Shaping a nanobody against a bacterial iron-trafficking protein

The target was a probable Fe(2+)-trafficking protein from bacteria. Its sequence was: MARMVHCVKLGREAEGLEKPPLKGEVGKRIFENVSKDAWRMWLEHSKMLINEYRLDLISEAGQRIWMTELDKYFFSGGTEAAQPPPDYVAPKDKQE

The binder was a 112-residue nanobody, which began as: EVQLVESGGGLVQAGGSLRLSCVASGITFALFFMAWYRQPPGNERDWVATIFLSNTSLADSVKGRFTVSRDNAKNTLYLQMNSLEPEDTATYYCWDQLDDIWGQGTLVTVSS

The two are predicted to dock like this:
Amino acid sequence: MARMVHCVKLGREAEGLEKPPLKGEVGKRIFENVSKDAWRMWLEHSKMLINEYRLDLISEAGQRIWMTELDKYFFSGGTEAAQPPPDYVAPKDKQE
Amino acid sequence: EVQLVESGGGLVQAGGSLRLSCVASGITFALFFMAWYRQPPGNERDWVATIFLSNTSLADSVKGRFTVSRDNAKNTLYLQMNSLEPEDTATYYCWDQLDDIWGQGTLVTVSS
């Protein structure tokens, strides 16, 4: 029987991924909260981002931007850490 | 347009090693979202390994024996297969997850 998750992107129960797509906390969060269908949607969306931003995925900076956009796509929690403000504050996952 | 061509398959005795190659023509970022699958004779395709950005994952059945790697300069994904067993006999495919494109496969036969 397929593993089901409440998909944050679709807003409903849907078939989840068979395993975390990434290591670490982000991978666990996706595994628990994102369906196969929503993951495929993200992959298609990310191709547009790679092309529009000309991301260099060999570089750490390019990978970080890709990961930041992934987080925004699924978990738009209101933290925008692309550029630190003058009174730099920790990401929203430290706040309630 | 992305095309994938696997090579390096062949006949090998149990305990032996092979290195499979998957050459991607086209966009280099495809290599960051690749996987290896295999299809044993008369069976469905089984997942073998994934490379995703800088992360790699391997199926439990091949951990410790197989390694996946990428050479960005050659647009090539590799699957290093060591300590081969007869149950590793299959046609091996590489898969580009972003474009949902498969290669044509390369046959690996492991004899006892």

The site on the target combined the helical residues W39, R40, L43, E44, S46, K47, I50, N51, Q63, W66 and M67 with the loop residues K19, P21, L22, K23, L57 and I58. Numbering runs sequentially along each chain, without an antibody scheme. Every structure and binding verdict here came from computation, not experiment. Each trial made swaps in the binder and was compared with the reference, the best design up to then.

The first trial was L98M, in CDR3. The starting design could not be placed reliably on the target, so the leucine had no contacts to speak of. The swap ranked better and became the reference. M98 lay against the target's L43 and K47, with its backbone hydrogen-bonded to K47. A flexible, unbranched side chain probably suited this greasy patch, formed by a leucine and the stem of a lysine.

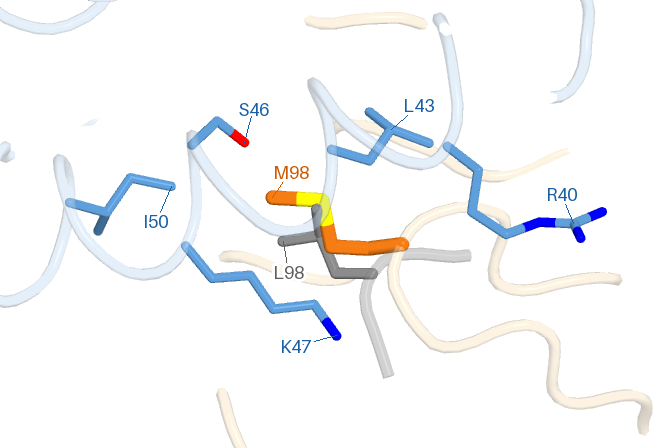
L98M near the target's L43 and K47, with the old side chain gray, the new one orange and target residues blue. Each close-up shows one of several predicted models, with close polar atoms joined by dashes; a bond that most other predictions lack is treated as absent in the text.

Next, M98E put an acid in place of the methionine touching the target's L43 and K47. It ranked far worse, and the model lost any dependable pose. Despite the lysine nearby, the position seemed to need nonpolar contact more than an opposite charge.

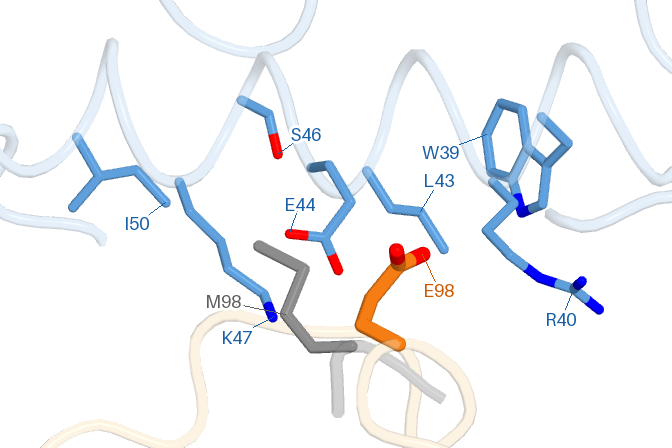
M98E, overlaid on the earlier pose, near the target's R40, L43 and K47.

F32A+M98E repeated that swap and also trimmed the CDR1 phenylalanine resting on the target's L57 and I58. The pair was predicted to be strongly deleterious, again with no trustworthy placement. Since M98E alone had done as much, this said little about position 32.

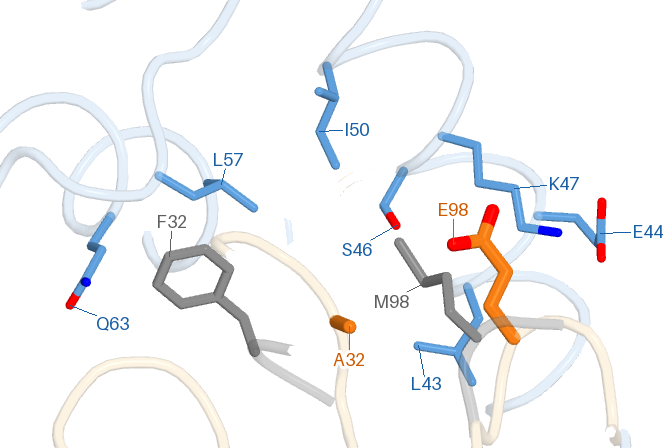
F32A+M98E, overlaid on the earlier pose, with the target's L43, K47 and L57.

F33L changed the neighboring ring, which touched the target's L57 and W66. Predicted affinity decreased, and the pose became uncertain. Leucine is hydrophobic too, so the size or flat face of the ring was probably what counted.

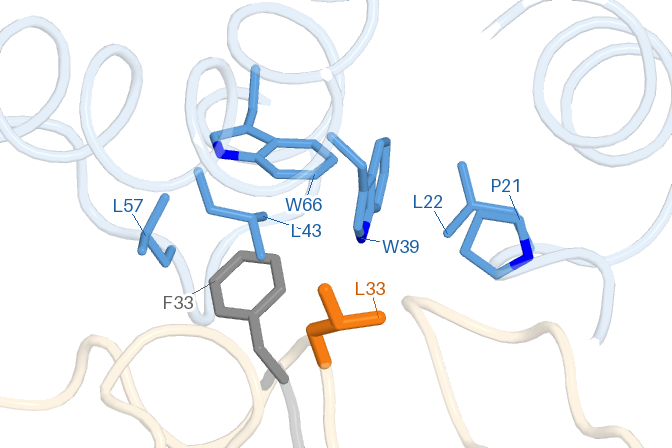
F33L beside the target's L57 and W66.

In CDR2, N55Q lengthened an asparagine that leaned on the target's L22. This ranked far better and was carried forward. Q55 lay along the target's K23, the backbone of binder T56 gained a hydrogen bond to that lysine, and binder F29 picked up the target's K47. One extra methylene apparently let the loop settle more snugly.

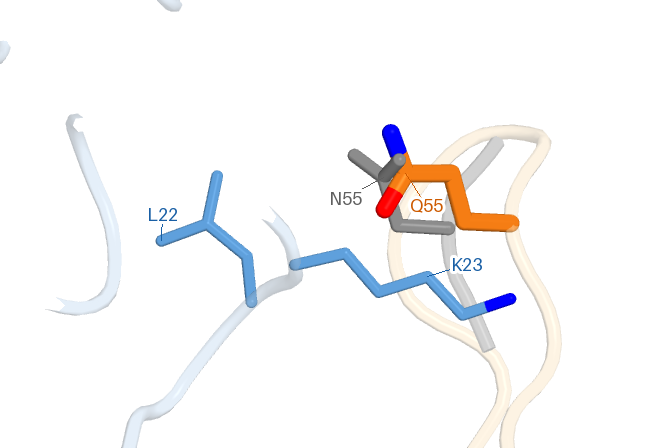
N55Q with the target's L22 and K23.

F29D then replaced that CDR1 ring, which sat against the target's K47 and I50. The swap was predicted to be neutral, so the reference stayed. D29 only grazed the target's I50 and L57, suggesting that the phenylalanine had been dispensable.

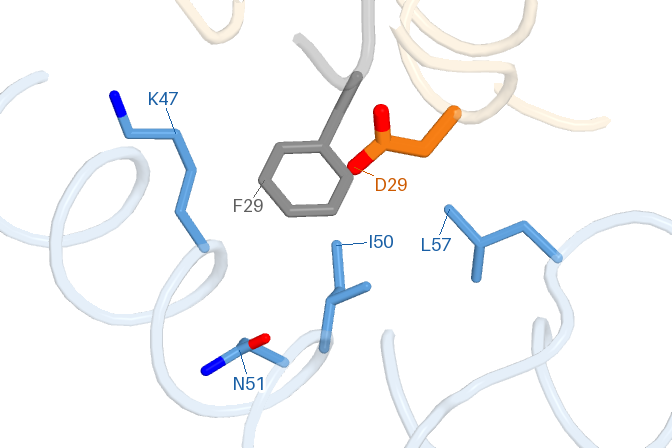
F29D near the target's K47, I50 and L57.

F52L altered a CDR2 residue nestled among the target's P21, L22, W39 and W66. It underperformed badly in silico. Leucine kept L22 and W66 but missed the other two, and binder Q55 slipped off the target's K23. The pocket seemed to need a whole aromatic ring to fill it.

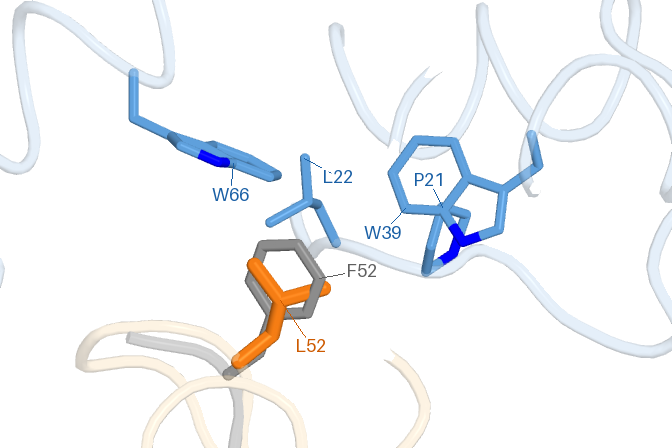
F52L among the target's P21, L22, W39 and W66.

S57D+Q97E introduced two acids. Binder S57 had brushed the target's K23, while Q97 hydrogen-bonded to the target's W39, made a backbone bond to R40 and touched L43. The pair ranked better and became the reference. D57 now pressed against K23, and E97 kept the glutamine's contacts. Binder T50 gained a hydrogen bond to the target's K19, while Q55 stopped lying along K23. Negative charge plausibly suited this basic neighborhood, though neither swap was tested alone.

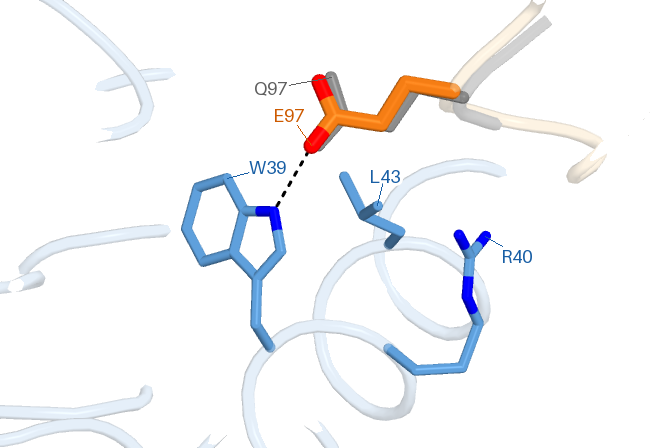
Q97E with the target's W39, R40 and L43.

F52L+S54H revisited the ring in the pocket and enlarged a serine that hydrogen-bonded to the target's Q63. Together they ranked worse. H54 kept the bond and added contact with Q63, but L52 again missed the target's W39. The leucine was the likelier cause, given its earlier showing.

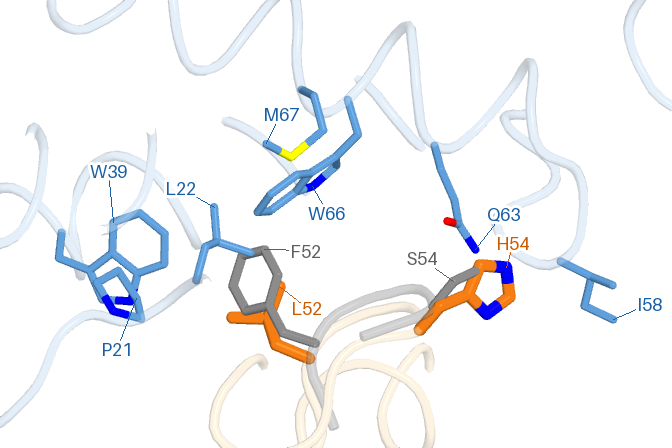
F52L+S54H with the target's W39, Q63 and W66.

F32L+M98R changed the ring on the target's L57 and I58, along with the methionine on L43 and K47, whose backbone by then bonded to both R40 and K47. Predicted affinity fell sharply, and no credible pose remained. Arginine may have been repelled by those two basic residues, but the loss of the ring could also have contributed.

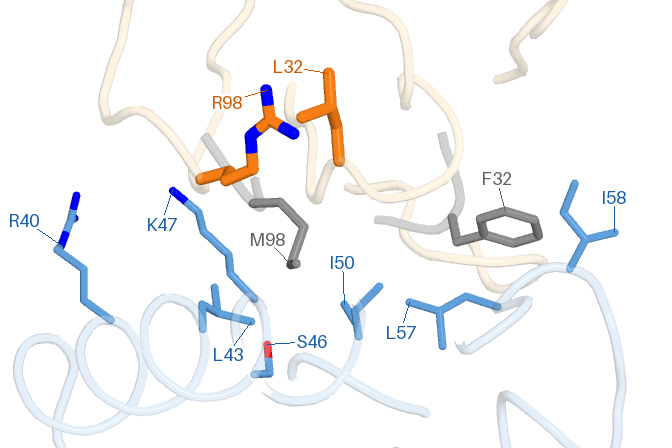
F32L+M98R, overlaid on the earlier pose, with the target's R40, K47, L57 and I58.

T56Y swapped a threonine whose backbone bonded to the target's K23. The ranking hardly moved, and the swap was not kept. Tyrosine only skimmed K23, so this side chain probably mattered little.

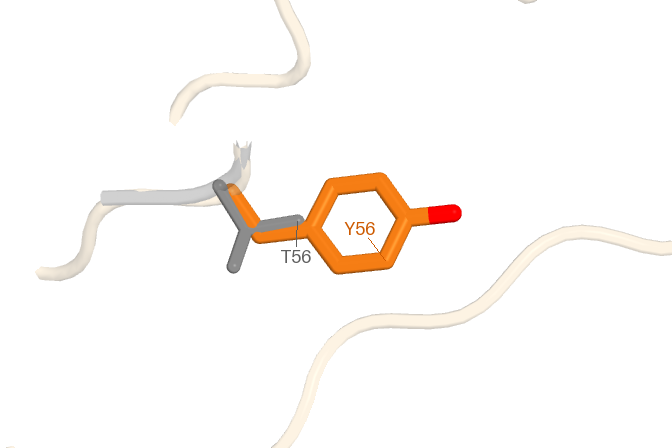
T56Y, with no target residue close enough to be drawn.

F33G+Q55E removed the ring on the target's L57 and W66 and charged the glutamine, which now touched L22 and bonded to the backbone of K23. This was expected to hurt greatly. G33 made no lasting contact, whereas E55 kept the bond and lay against K23. Binder L53 lost the target's M67, and binder N72 reached the target's I58. The missing ring was the natural suspect, though the glutamate was not tested separately.

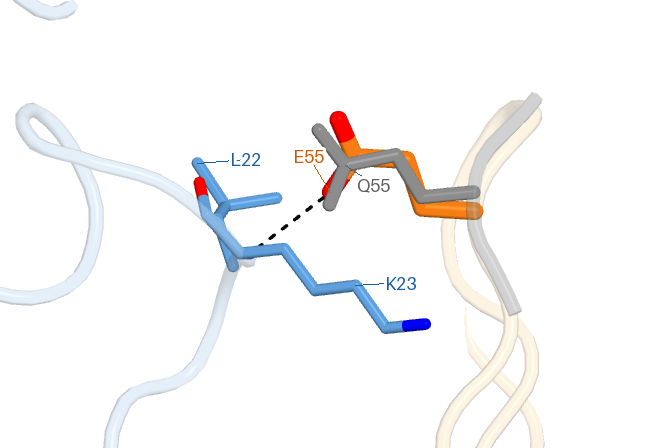
Q55E beside the target's L22 and K23.

L53E placed an acid where leucine met the target's Q63, W66 and M67. It ranked far worse. E53 touched and hydrogen-bonded to Q63 but let go of the other two. Contacts shifted across CDR1, and binder F52 lost the target's P21. A polar bond was apparently poor compensation for a hydrophobic anchor.

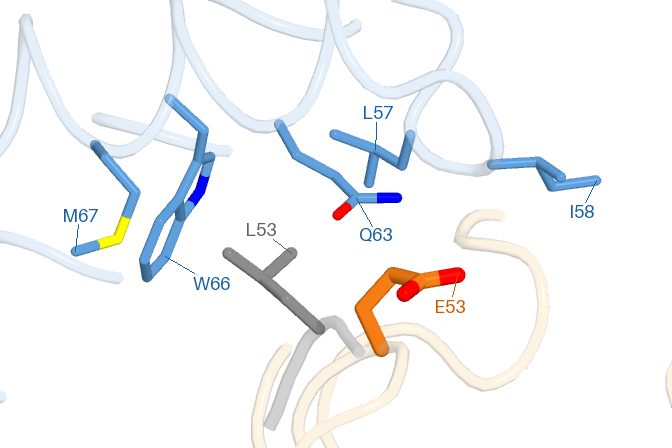
L53E with the target's Q63, W66 and M67.

F32Y+Q55D added a hydroxyl to the ring on the target's L57 and I58, and made a shorter acid of the glutamine at L22 and K23. The pair underperformed in silico. Y32 held both partners, but D55 made no stable contact, and binder F52 lost the target's P21. Aspartate may have been too short, which would fit the earlier advantage of glutamine over asparagine.

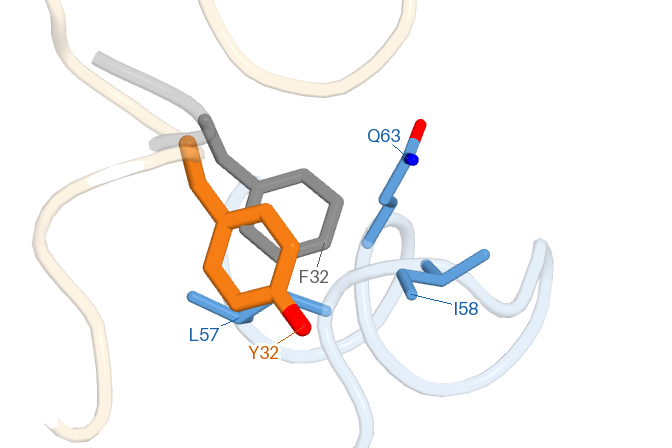
F32Y near the target's L57 and I58.

F29W+L58Y enlarged two binder residues: F29, by then touching only the target's I50, and L58, which had no consistent partner. The pair was predicted to be beneficial and became the reference. W29 spanned the target's K47 and I50, Y58 still found no partner, and binder T50 lost its bond to the target's K19. The broader ring may have added useful surface at an otherwise tolerant position, but the credit could not be divided.

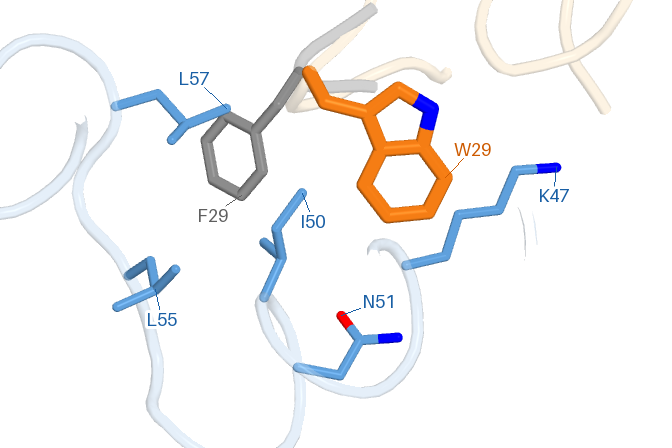
F29W near the target's K47 and I50.

T50M+D100Y changed two binder residues lightly touching the target's K19 and R40, respectively. It ranked worse. M50 just reached the target's K19, P21 and L22, and Y100 rested on R40. The contacts did not explain the drop, though losing an acid near arginine may have played a part.

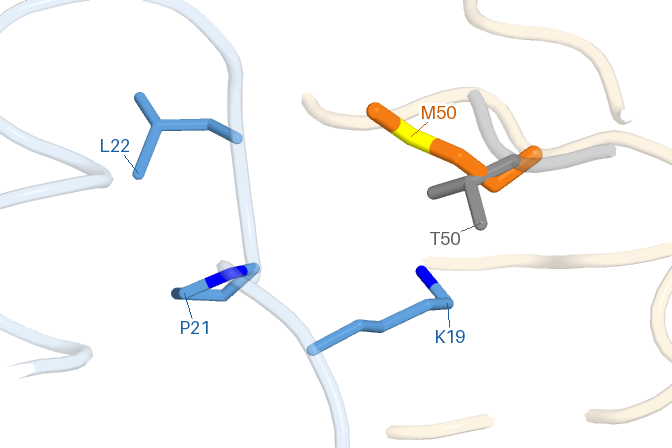
T50M near the target's K19, P21 and L22.

The best design overall carried F29W+N55Q+S57D+L58Y+Q97E+L98M. It ranked far better than the start and had a confidently predicted interface. Its sequence was: EVQLVESGGGLVQAGGSLRLSCVASGITWALFFMAWYRQPPGNERDWVATIFLSQTDYADSVKGRFTVSRDNAKNTLYLQMNSLEPEDTATYYCWDEMDDIWGQGTLVTVSS

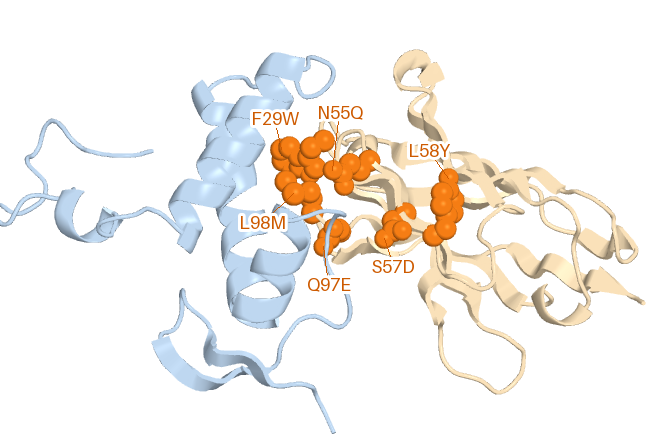
The final complex, with the target pale blue, the binder pale orange and side chains that differ from the start as orange spheres.

Taken together, the predictions favored a hydrophobic core around the target's W66, built from aromatic rings at binder positions 33 and 52 and leucine at 53. Binder F32 covered the target's L57 and I58, though it was never changed alone. Methionine was preferred at binder position 98, against the target's L43 and K47, and glutamine at 55, long enough to engage the loop at L22 and K23.

Around that core, the predictions favored acids near the target's basic residues: binder D57 by K23 and E97 by R40, which arrived together, with the original D99 forming a salt bridge to K47. Binder positions 29 and 56 appeared forgiving. The changes to avoid, by these predictions, were shrinking the rings at 33 or 52 and putting charge at 53 or 98, even with a polar partner close by.